The binder covers a mostly acidic surface, built from helices, strands and loops, on the putative ribosomal N-acetyltransferase YdaF from Corynebacterium. Glutamates and aspartates dominate it, with a few small hydrophobic patches and a single exposed tryptophan between them. The binder is a 73-residue, arginine-rich minibinder with three helices. No binding measurements enter into this account; every structure and every effect described here is computed.

Target sequence (the sequence may be one domain of the protein): METKRLILRPWQEEDSAELFRYASDPLVGPRAGWPVHESVEDSRASIAGVLSEPGTYAIVLKETGLPIGSISLHTGSATELTDSPDEAELGYWVGVPYWGQGIMHEAARRLIRYAVEEQGITVLWCSSNADNAQSQRVQEKLGFRPHSRTQGKEGEQGKVIMSLPLKRC

Starting binder sequence: MRRQRRRLARQMLRFIRYLYERGGGEAEFVEELRNVYLLFAQARSRSEWRKYYRQWRQVVRRYFAWRERRRRR

Predicted starting complex, target first:
């Protein structure tokens, strides 16, 4: 999958050092629902683990050939936001140096097209911490609308759950 | 932390599967990681499952160090 600036491709074992560069920043993982990587081995294990799930892609910058983030369609047991087999959760993160450049919007639009045209997905779901206005703005620009909120428990922030019904062509 | 715990469980199981499919000398690590996963899955508190995730990370580091030594031979 490609866009103007990006290639969306499966994660590869050799991406581990670049993944660690961004995944070791506490601003990245916790906002996306995963703990900070404390060593490159955490990143290697992630590439072999959850980042190998079907529907998960490295966001690769064409200019450098290096990954700068991740984007996923989570289905089935990989999401708790929906039980419907034709729905998915959209998950993503971009490395801090690449924030504010429209990269997430560009990647998400391409993956949404794939979700509609090749996967037959009829609704997308997102969640974000209630205080994460940046992520909520990205979601709103993509057409997501508020669906529900959850209360924070046991040291967790409350969540805003967003939905995006998709049209088939 | 239910969402983070569930994501970590998926990570642990998928990594165990990854090692199992590689076969050969990885078998000892597969068994060790399965044992840590079972303790993690049965944990009854945040401090308890976080402890077992730290243990899981230690096994992962040992695995990659072991794999690196094998590759150099």
């Amino acid at each position: 999958m490609e866009t103007k600036r990006l290639i969306l491709r499966p994660w590869q074992e050799e991406d581990s050092a670049e993944l660690f560069r961004y995944a070791s920043d506490p601003l990245v993982g916790p906002r996306a629902g995963w703990p900070v990587h404390e060593s490159v081995e955490d990143s290697r294990a992630s590439i072999a683990g959850v980042l190998s799930e079907p529907g998960t892609y490295a966001i690769v910058l064409k200019e450098t050939g290096l990954p700068i983030g991740s984007i996923s369609l989570h289905t089935g047991s990989a999401t708790e936001l929906t039980d419907s087999p034709d729905e998915a959760e959209l998950g993503y993160w971009v490395g801090v140096p690449y924030w504010g450049q429209g990269i997430m919007h560009e990647a998400a639009r391409r993956l949404i097209r794939y979700a509609v045209e090749e996967q037959g997905i009829t609704v997308l779901w997102c969640s974000s911490n209630a205080d994460n206005a940046q992520s909520q703005r990205v979601q709103e620009k993509l057409g997501f609308r508020p669906h529900s909120r959850t209360q924070g428990k046991e040291g967790e922030q409350g969540k805003v759950i967003m939905s995006l019904p998709l049209k088939r062509c | 932390m239910r969402r983070q715990r569930r994501r970590l469980a998926r990570q642990m199981l998928r990594f165990i599967r990854y090692l199992y499919e590689r076969g050969g000398g990885e078998a000892e690590f597969v068994e060790e990681l399965r044992n840590v996963y079972l303790l993690f899955a049965q944990a009854r508190s945040r401090s308890e499952w976080r402890k077992y995730y730290r243990q899981w990370r230690q096994v992962v580091r040992r695995y990659f160090a072991w794999r690196e030594r094998r590759r150099r031979r």

In the starting model, helix 1 of the binder crosses the target between two acidic regions. Binder R3 pairs with target E89, R6 with E80 and R10 with E53, while Q11 and R14 hydrogen-bond to the target backbone around A45, G49 and V50. Binder Q4 and L8 rest on target P35, R7 lies on W34, and F15 and Y18 sit against A45 and A48. Helix 3 supplies a second set of contacts: binder R57 pairs with target E38 and D42, R67 pairs with E13, and F64 covers E41, R44 and A45. Helix 2 makes no listed contact. This design is the initial baseline, and each mutant below is compared with the baseline current at that point.

Upon R54Q, the complex with the target is predicted to form as readily as before. Binder residue 54 lies on helix 3, where the arginine has no lasting contact with the target. The glutamine that replaces it only grazes target E38. The mutation exchanges a charged side chain for a neutral one at the margin of the interface, so there is probably little interaction to lose. The baseline is unchanged.

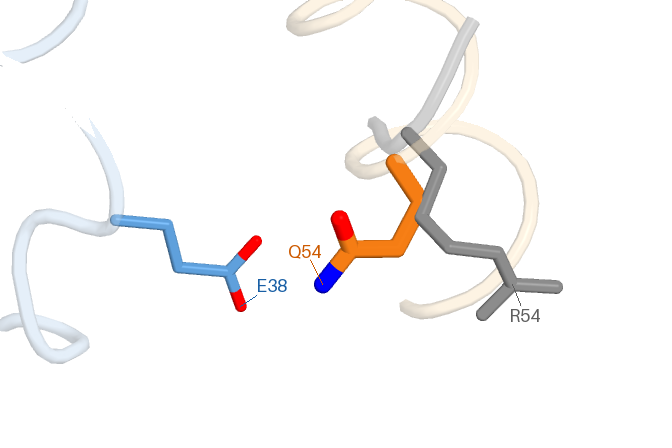
Close-up of R54Q on the binder, with the old side chain in gray, the new one in orange and target residue E38 in blue. Here and below, any dashes link polar atoms that lie close in one sampled model; the text goes by what most predictions agree on, which may be fewer bonds.

The sequence containing R10E is predicted to bind the target far more loosely. In the baseline, binder R10 on helix 1 forms a salt bridge with target E53 and lies against V50 and A78. With glutamate there, the model no longer places the binder reliably, so no new contacts can be described. The likely reason is charge: an acidic side chain facing E53 replaces an attraction with a repulsion. The mutation is not carried forward.

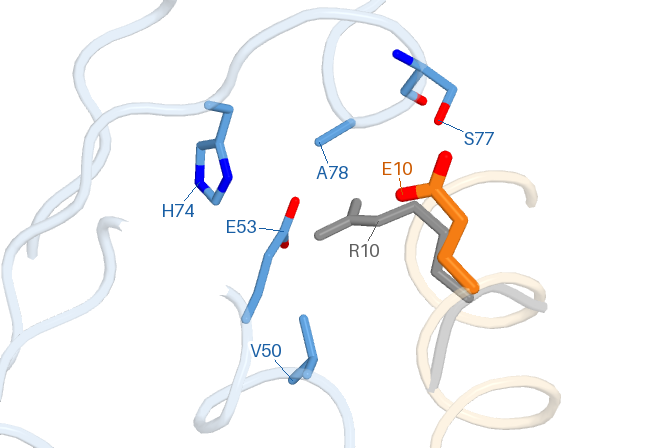
Close-up of R10E on the binder, with target residues V50, E53, H74, S77 and A78.

Q4M is predicted to improve binding. Binder residue 4 is near the start of helix 1, where glutamine touches only target P35. Methionine reaches more of the surface, covering G33 and W34 as well as P35. An unbranched, nonpolar side chain probably suits this proline and tryptophan patch better than a polar amide does. Q4M is carried forward, and the design containing it becomes the baseline.

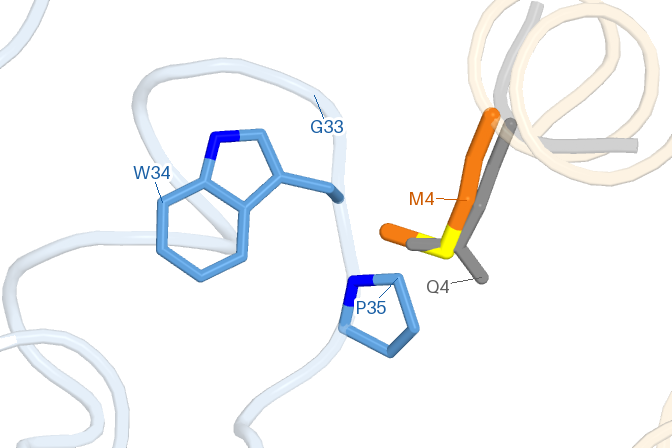
Close-up of Q4M on the binder, with target residues G33, W34 and P35.

According to the structural model, R54Q/R61K leaves binding to the target unaffected. Both mutations are on helix 3 of the binder. Q54 again makes only marginal contact with target E38. At position 61, the baseline arginine lightly touches target S39 and E41, whereas the lysine settles against E41. Elsewhere, binder R46 gains a hydrogen bond to the backbone of target E154. Lysine keeps the positive charge beside an acidic residue, which may be why the exchange is tolerated. The baseline stays as it was.

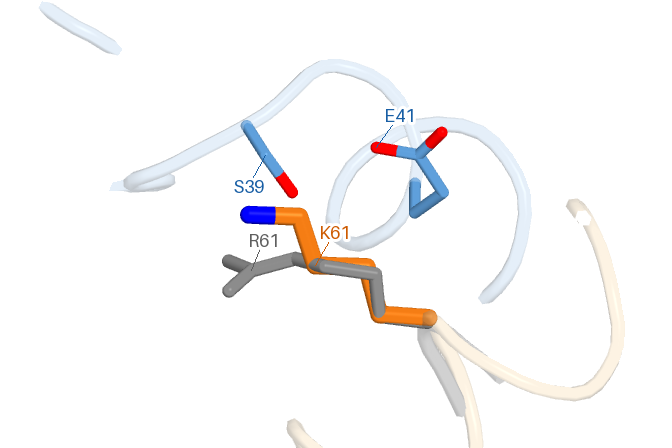
Close-up of R61K from the R54Q/R61K mutant, with target residues S39 and E41.

Re: R7A/R61Q on this binder, the prediction is that it binds the target more loosely than the baseline. Binder R7, on helix 1, lies across target W34; alanine is too short to do so and comes only slightly near G33. On helix 3, Q61 hydrogen-bonds to target S39 and rests on E41, so contact there is not lost. Binder R14 also gains contact with V50. The missing cover over W34 is a plausible cause, but the two mutations are not separated here. Neither is kept.

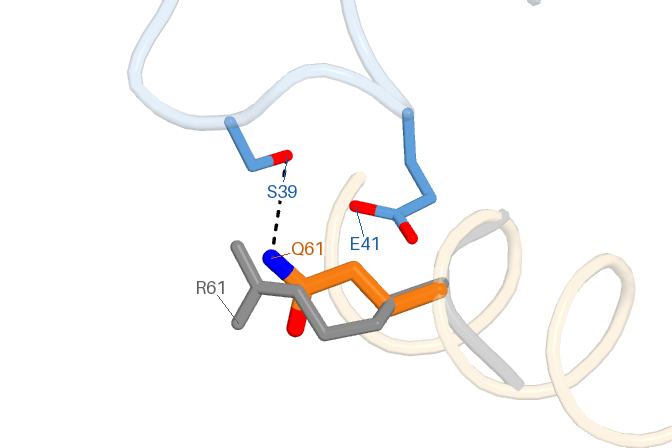
Close-up of R61Q from the R7A/R61Q mutant, with target residues S39 and E41.

Upon N35A, the complex with the target is predicted to form as readily as the baseline complex. Binder residue 35 is on helix 2, and neither the asparagine nor the alanine has a steady contact with the target. The side chain becomes smaller and loses its polar group, but at a position this remote the interface probably does not register the difference. The baseline is retained.

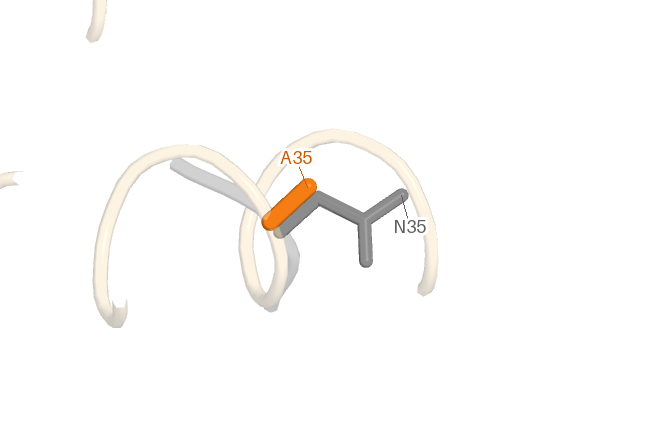
Close-up of N35A on helix 2 of the binder, where no target residue is near enough to be drawn.

The sequence containing R10H/Q11Y is predicted to bind the target far more loosely. Baseline R10 pairs with target E53 and lies on A78, while its neighbor Q11 hydrogen-bonds to the backbone of A45 and V50. In the mutant, H10 still hydrogen-bonds to E53, but Y11 exchanges those backbone hydrogen bonds for packing on A45, S46 and V50. The disturbance spreads along binder helix 1: R7 leaves W34 for the backbone of A32, and R14 gives up its hydrogen bonds to G49 and S52 while gaining a salt bridge with E53. A bulky aromatic ring in place of a slimmer amide may force this rearrangement, though the pair does not show which mutation matters more. The baseline stands.

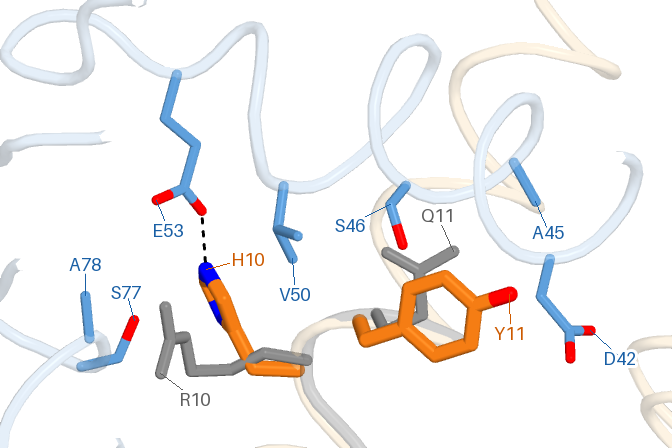
Close-up of R10H/Q11Y on the binder, with target residues D42, A45, S46, V50, E53, S77 and A78.

R67L is predicted to weaken binding severely. Binder R67, on helix 3, forms a salt bridge with target E13, even though target R44, of like charge, is close by. With leucine, the model gives no dependable placement of the binder. Leucine has no charge with which to answer E13, and the loss of that pairing is the most probable explanation. The mutation is not adopted.

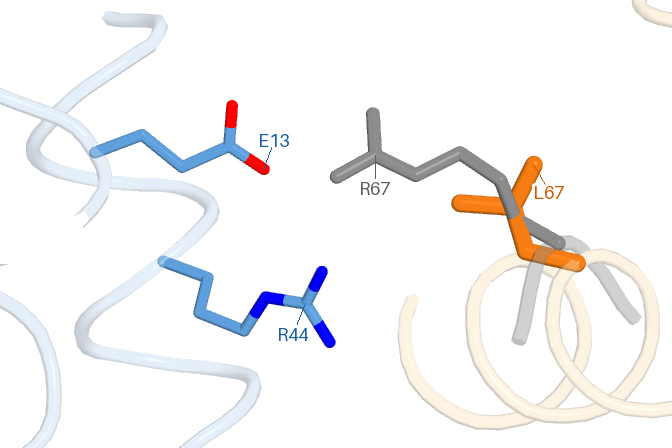
Close-up of R67L, with the mutant laid onto the earlier design's pose and target residues E13 and R44 shown.

According to the structural model, E68D leaves binding to the target unaffected. Binder E68 is on helix 3 and has no steady contact in the baseline. The aspartate, although shorter, is modelled in a salt bridge with target R44, and binder R14 additionally comes against V50. The contacts do not explain why these gains bring no predicted benefit. The baseline does not change.

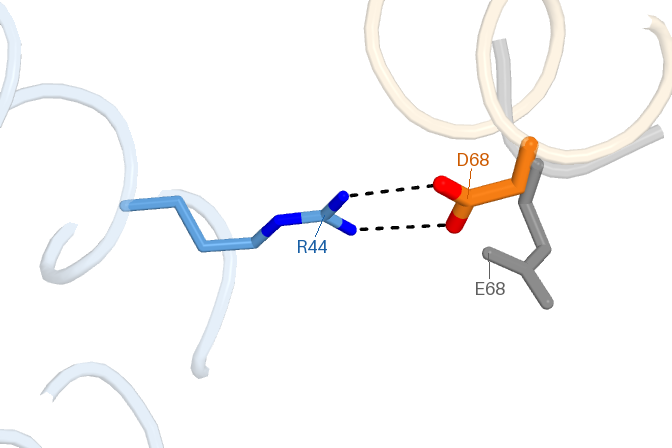
Close-up of E68D on the binder, with target residue R44.

Re: R3K on this binder, the prediction is that it binds the target just like the baseline. Binder R3, on helix 1, pairs with target E89 and hydrogen-bonds to S127, with the like-charged K159 nearby. Lysine keeps the salt bridge with E89 but not the hydrogen bond to S127, and binder R7 gains contact with V50. The retained positive charge probably accounts for most of the tolerance. The mutation is not carried forward.

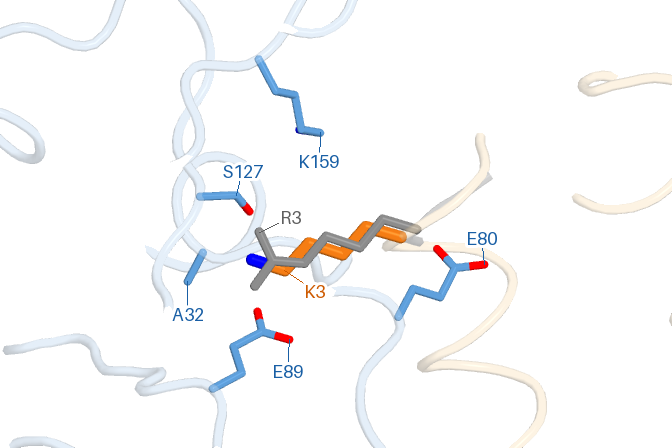
Close-up of R3K on the binder, with target residues A32, E80, E89, S127 and K159.

Upon R7M/R10Q, the complex with the target is predicted to form less readily. M7 still covers target W34 and adds contact with V50. Q10, by contrast, loses the salt bridge with E53 and is left with fleeting contacts to V50, S77 and A78. Binder R14 takes up a salt bridge with E53, and R6 hydrogen-bonds to the backbone of S77, while M4 no longer reaches G33. Loss of the positive charge at position 10 is the likelier cause, since W34 remains covered, but the pair does not prove it. The baseline remains in place.

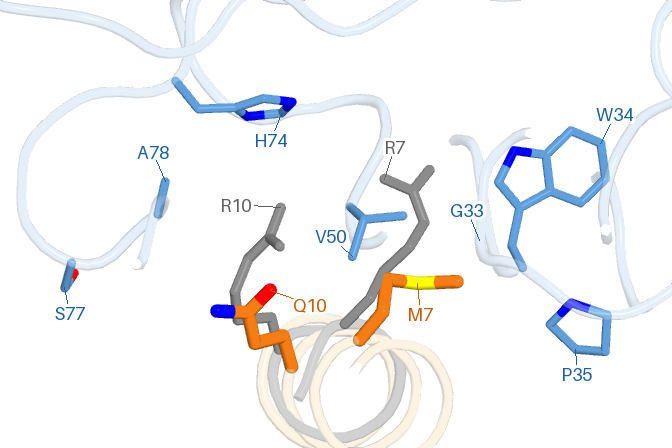
Close-up of R7M/R10Q on the binder, with target residues G33, W34, P35, V50, H74, S77 and A78.

The sequence containing R46M/R57I is predicted to bind the target more loosely. Both positions are on helix 3 of the binder. Residue 46 has no steady contact before or after the change. R57, however, pairs with target E38 and D42 and hydrogen-bonds to the backbone of V36, whereas I57 merely rests on D42. Binder R61 compensates in part, with a salt bridge to D42 and a hydrogen bond to S39. An uncharged isoleucine is a poor match for two acidic residues, which probably explains the result, although R46M is not tested alone. The baseline is kept.

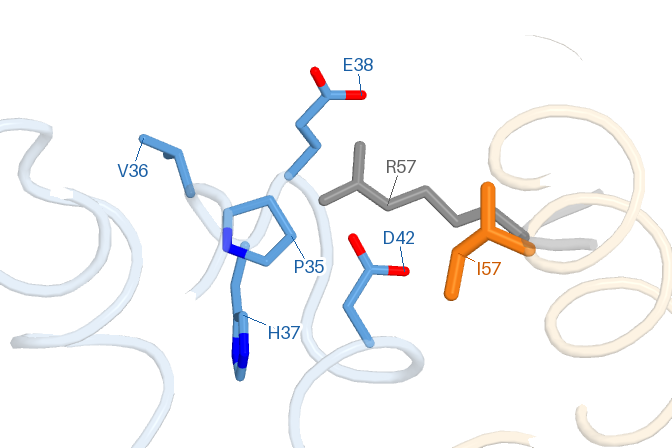
Close-up of R57I from the R46M/R57I mutant, with target residues P35, V36, H37, E38 and D42.

R61K is predicted to have no effect on binding. Here the mutation stands alone, on helix 3 of the binder. The arginine has only light contact with target S39 and E41, and the lysine lies against E41. One positive side chain replaces another beside a glutamate, so a neutral result is chemically reasonable. The baseline is unaltered.

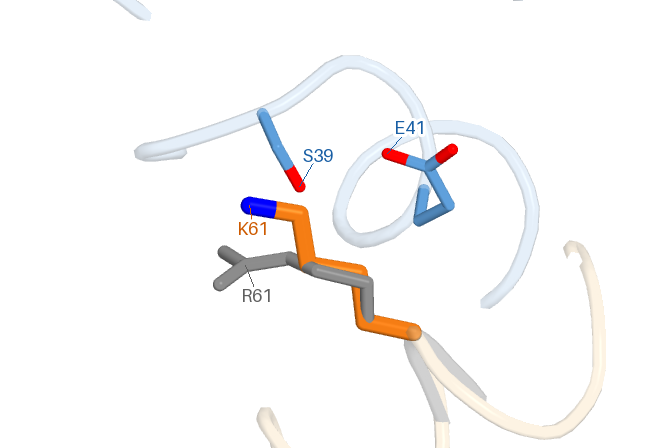
Close-up of R61K as a single mutation on the binder, with target residues S39 and E41.

According to the structural model, R71S leaves binding to the target unaffected. Binder R71, near the end of helix 3, lies close to target R44, which carries the same charge. Serine removes that unfavorable proximity but forms no steady contact of its own. The repulsion was probably too weak to matter. The mutation is not carried forward.

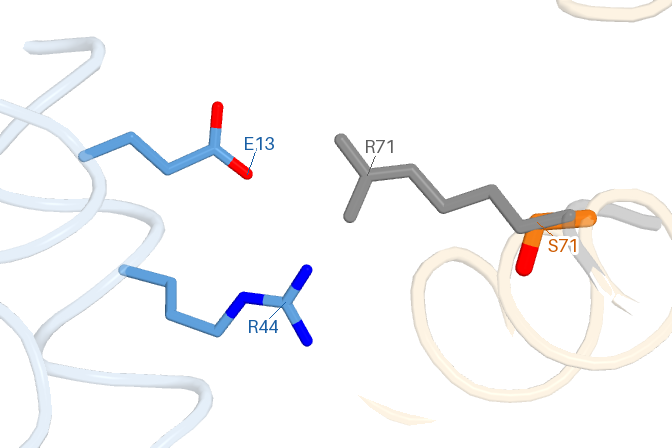
Close-up of R71S on the binder, with target residues E13 and R44.

Re: R2S/A41Y on this binder, the prediction is that it binds the target more tightly than the baseline. Binder R2, in the loop before helix 1, has no steady contact. S2 hydrogen-bonds to target E154 and E156, with its own backbone also bonding to E154. The backbones of binder R3 and M4 now hydrogen-bond to E156, and R3 lies against K159, while R6 loses some packing on E80. Y41, on helix 2, touches nothing on the target, as A41 did before it. The small, polar serine probably lets the chain end settle close to the two glutamates, but A41Y is not tested separately and could contribute. Both mutations are carried forward, giving a new baseline.

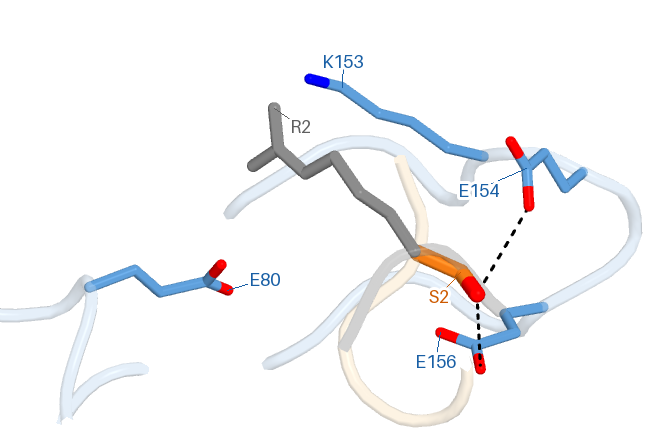
Close-up of R2S from the R2S/A41Y mutant, with target residues E80, K153, E154 and E156.

Upon R7N/E68D, the complex with the target is predicted to form as readily as the baseline complex. N7 gives up the contact between binder R7 and target W34 but hydrogen-bonds to the backbone of G33. D68 pairs with target R44, as it does when introduced alone. Binder R3 shifts, losing its salt bridges with E80 and E89 and its hydrogen bond to S127 in exchange for contacts with A32 and G33. The polar asparagine may offset the lost cover over W34 through its new hydrogen bond. The baseline stays in force.

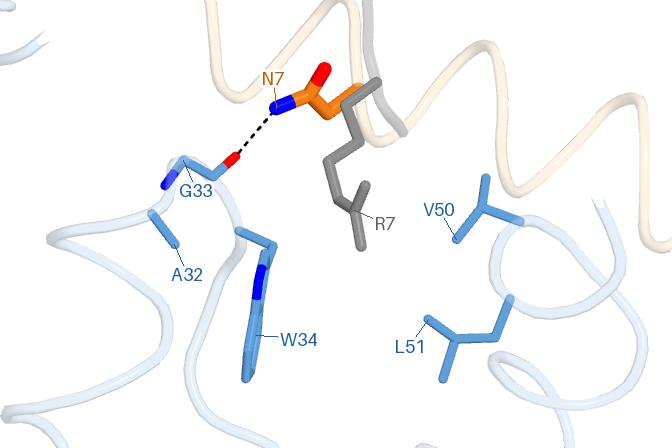
Close-up of R7N from the R7N/E68D mutant, with target residues A32, G33, W34, V50 and L51.

The sequence containing F64N is predicted to bind the target far more loosely. Binder F64, on helix 3, covers target E41, R44 and A45. With asparagine, the model cannot settle on a credible placement of the binder. A small polar side chain cannot replace the broad nonpolar surface of the phenylalanine ring, which is the likely reason. The mutation is rejected.

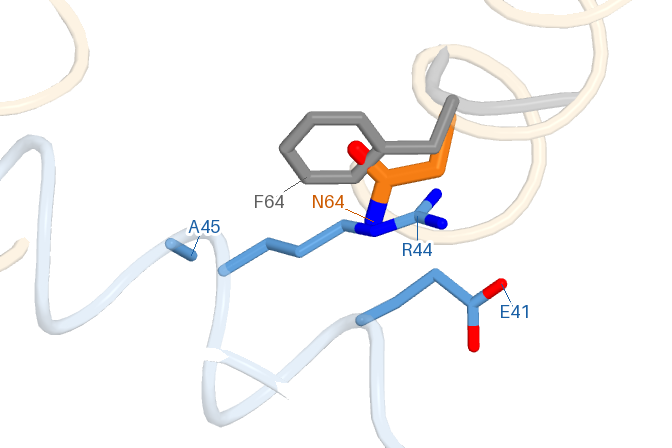
Close-up of F64N, with the mutant laid onto the earlier design's pose and target residues E41, R44 and A45 shown.

The overall best design is therefore the starting binder with R2S/Q4M/A41Y. It is predicted to bind better than the start, and its modelled interface is a confident one.

Best binder sequence: MSRMRRRLARQMLRFIRYLYERGGGEAEFVEELRNVYLLFYQARSRSEWRKYYRQWRQVVRRYFAWRERRRRR

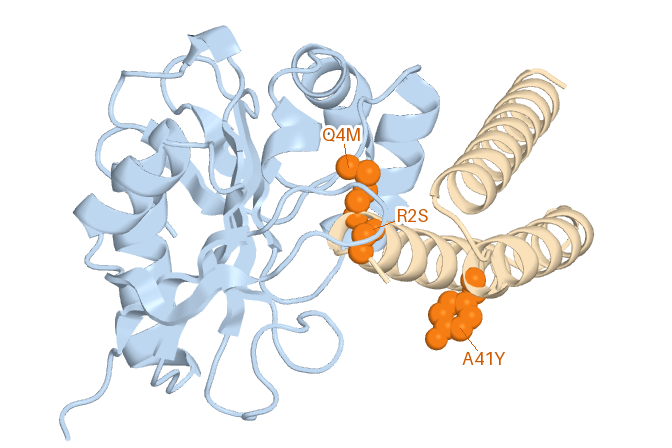
The whole complex of the best design, with the target in pale blue, the binder in pale orange and the side chains that differ from the start as orange spheres.

Taken together, the predictions favor a binder that meets this acidic surface with well-placed positive charge and fills the gaps with a few nonpolar side chains. On helix 1, position 10 calls for arginine opposite target E53: glutamate alone is strongly disfavored, and histidine and glutamine both occur in weakened pairs. Position 11 seems best left as glutamine, which bonds to the target backbone, although tyrosine is tested only alongside R10H. Position 4 favors methionine over glutamine against G33, W34 and P35. Position 3 accepts either arginine or lysine near E89. Position 7 is less clear: arginine serves well and asparagine is tolerated with E68D, while alanine and methionine appear only in weakened pairs.

On helix 3, position 67 needs a positive charge for target E13, and position 64 needs a large nonpolar side chain such as phenylalanine over E41, R44 and A45. Position 57 probably needs arginine for E38 and D42, subject to the doubt left by R46M. Position 61 takes arginine or lysine equally well. In the loop before helix 1, serine at position 2 is promising beside E154 and E156, though its share of the gain is not separated from that of A41Y. What the predictions advise against is placing acidic side chains opposite the target's glutamates, or removing the charged and aromatic residues that hold helix 3 in place. Changes at positions 35, 54, 68 and 71 have little predicted effect, even where a new salt bridge appears, so an added contact does not by itself promise a better binder.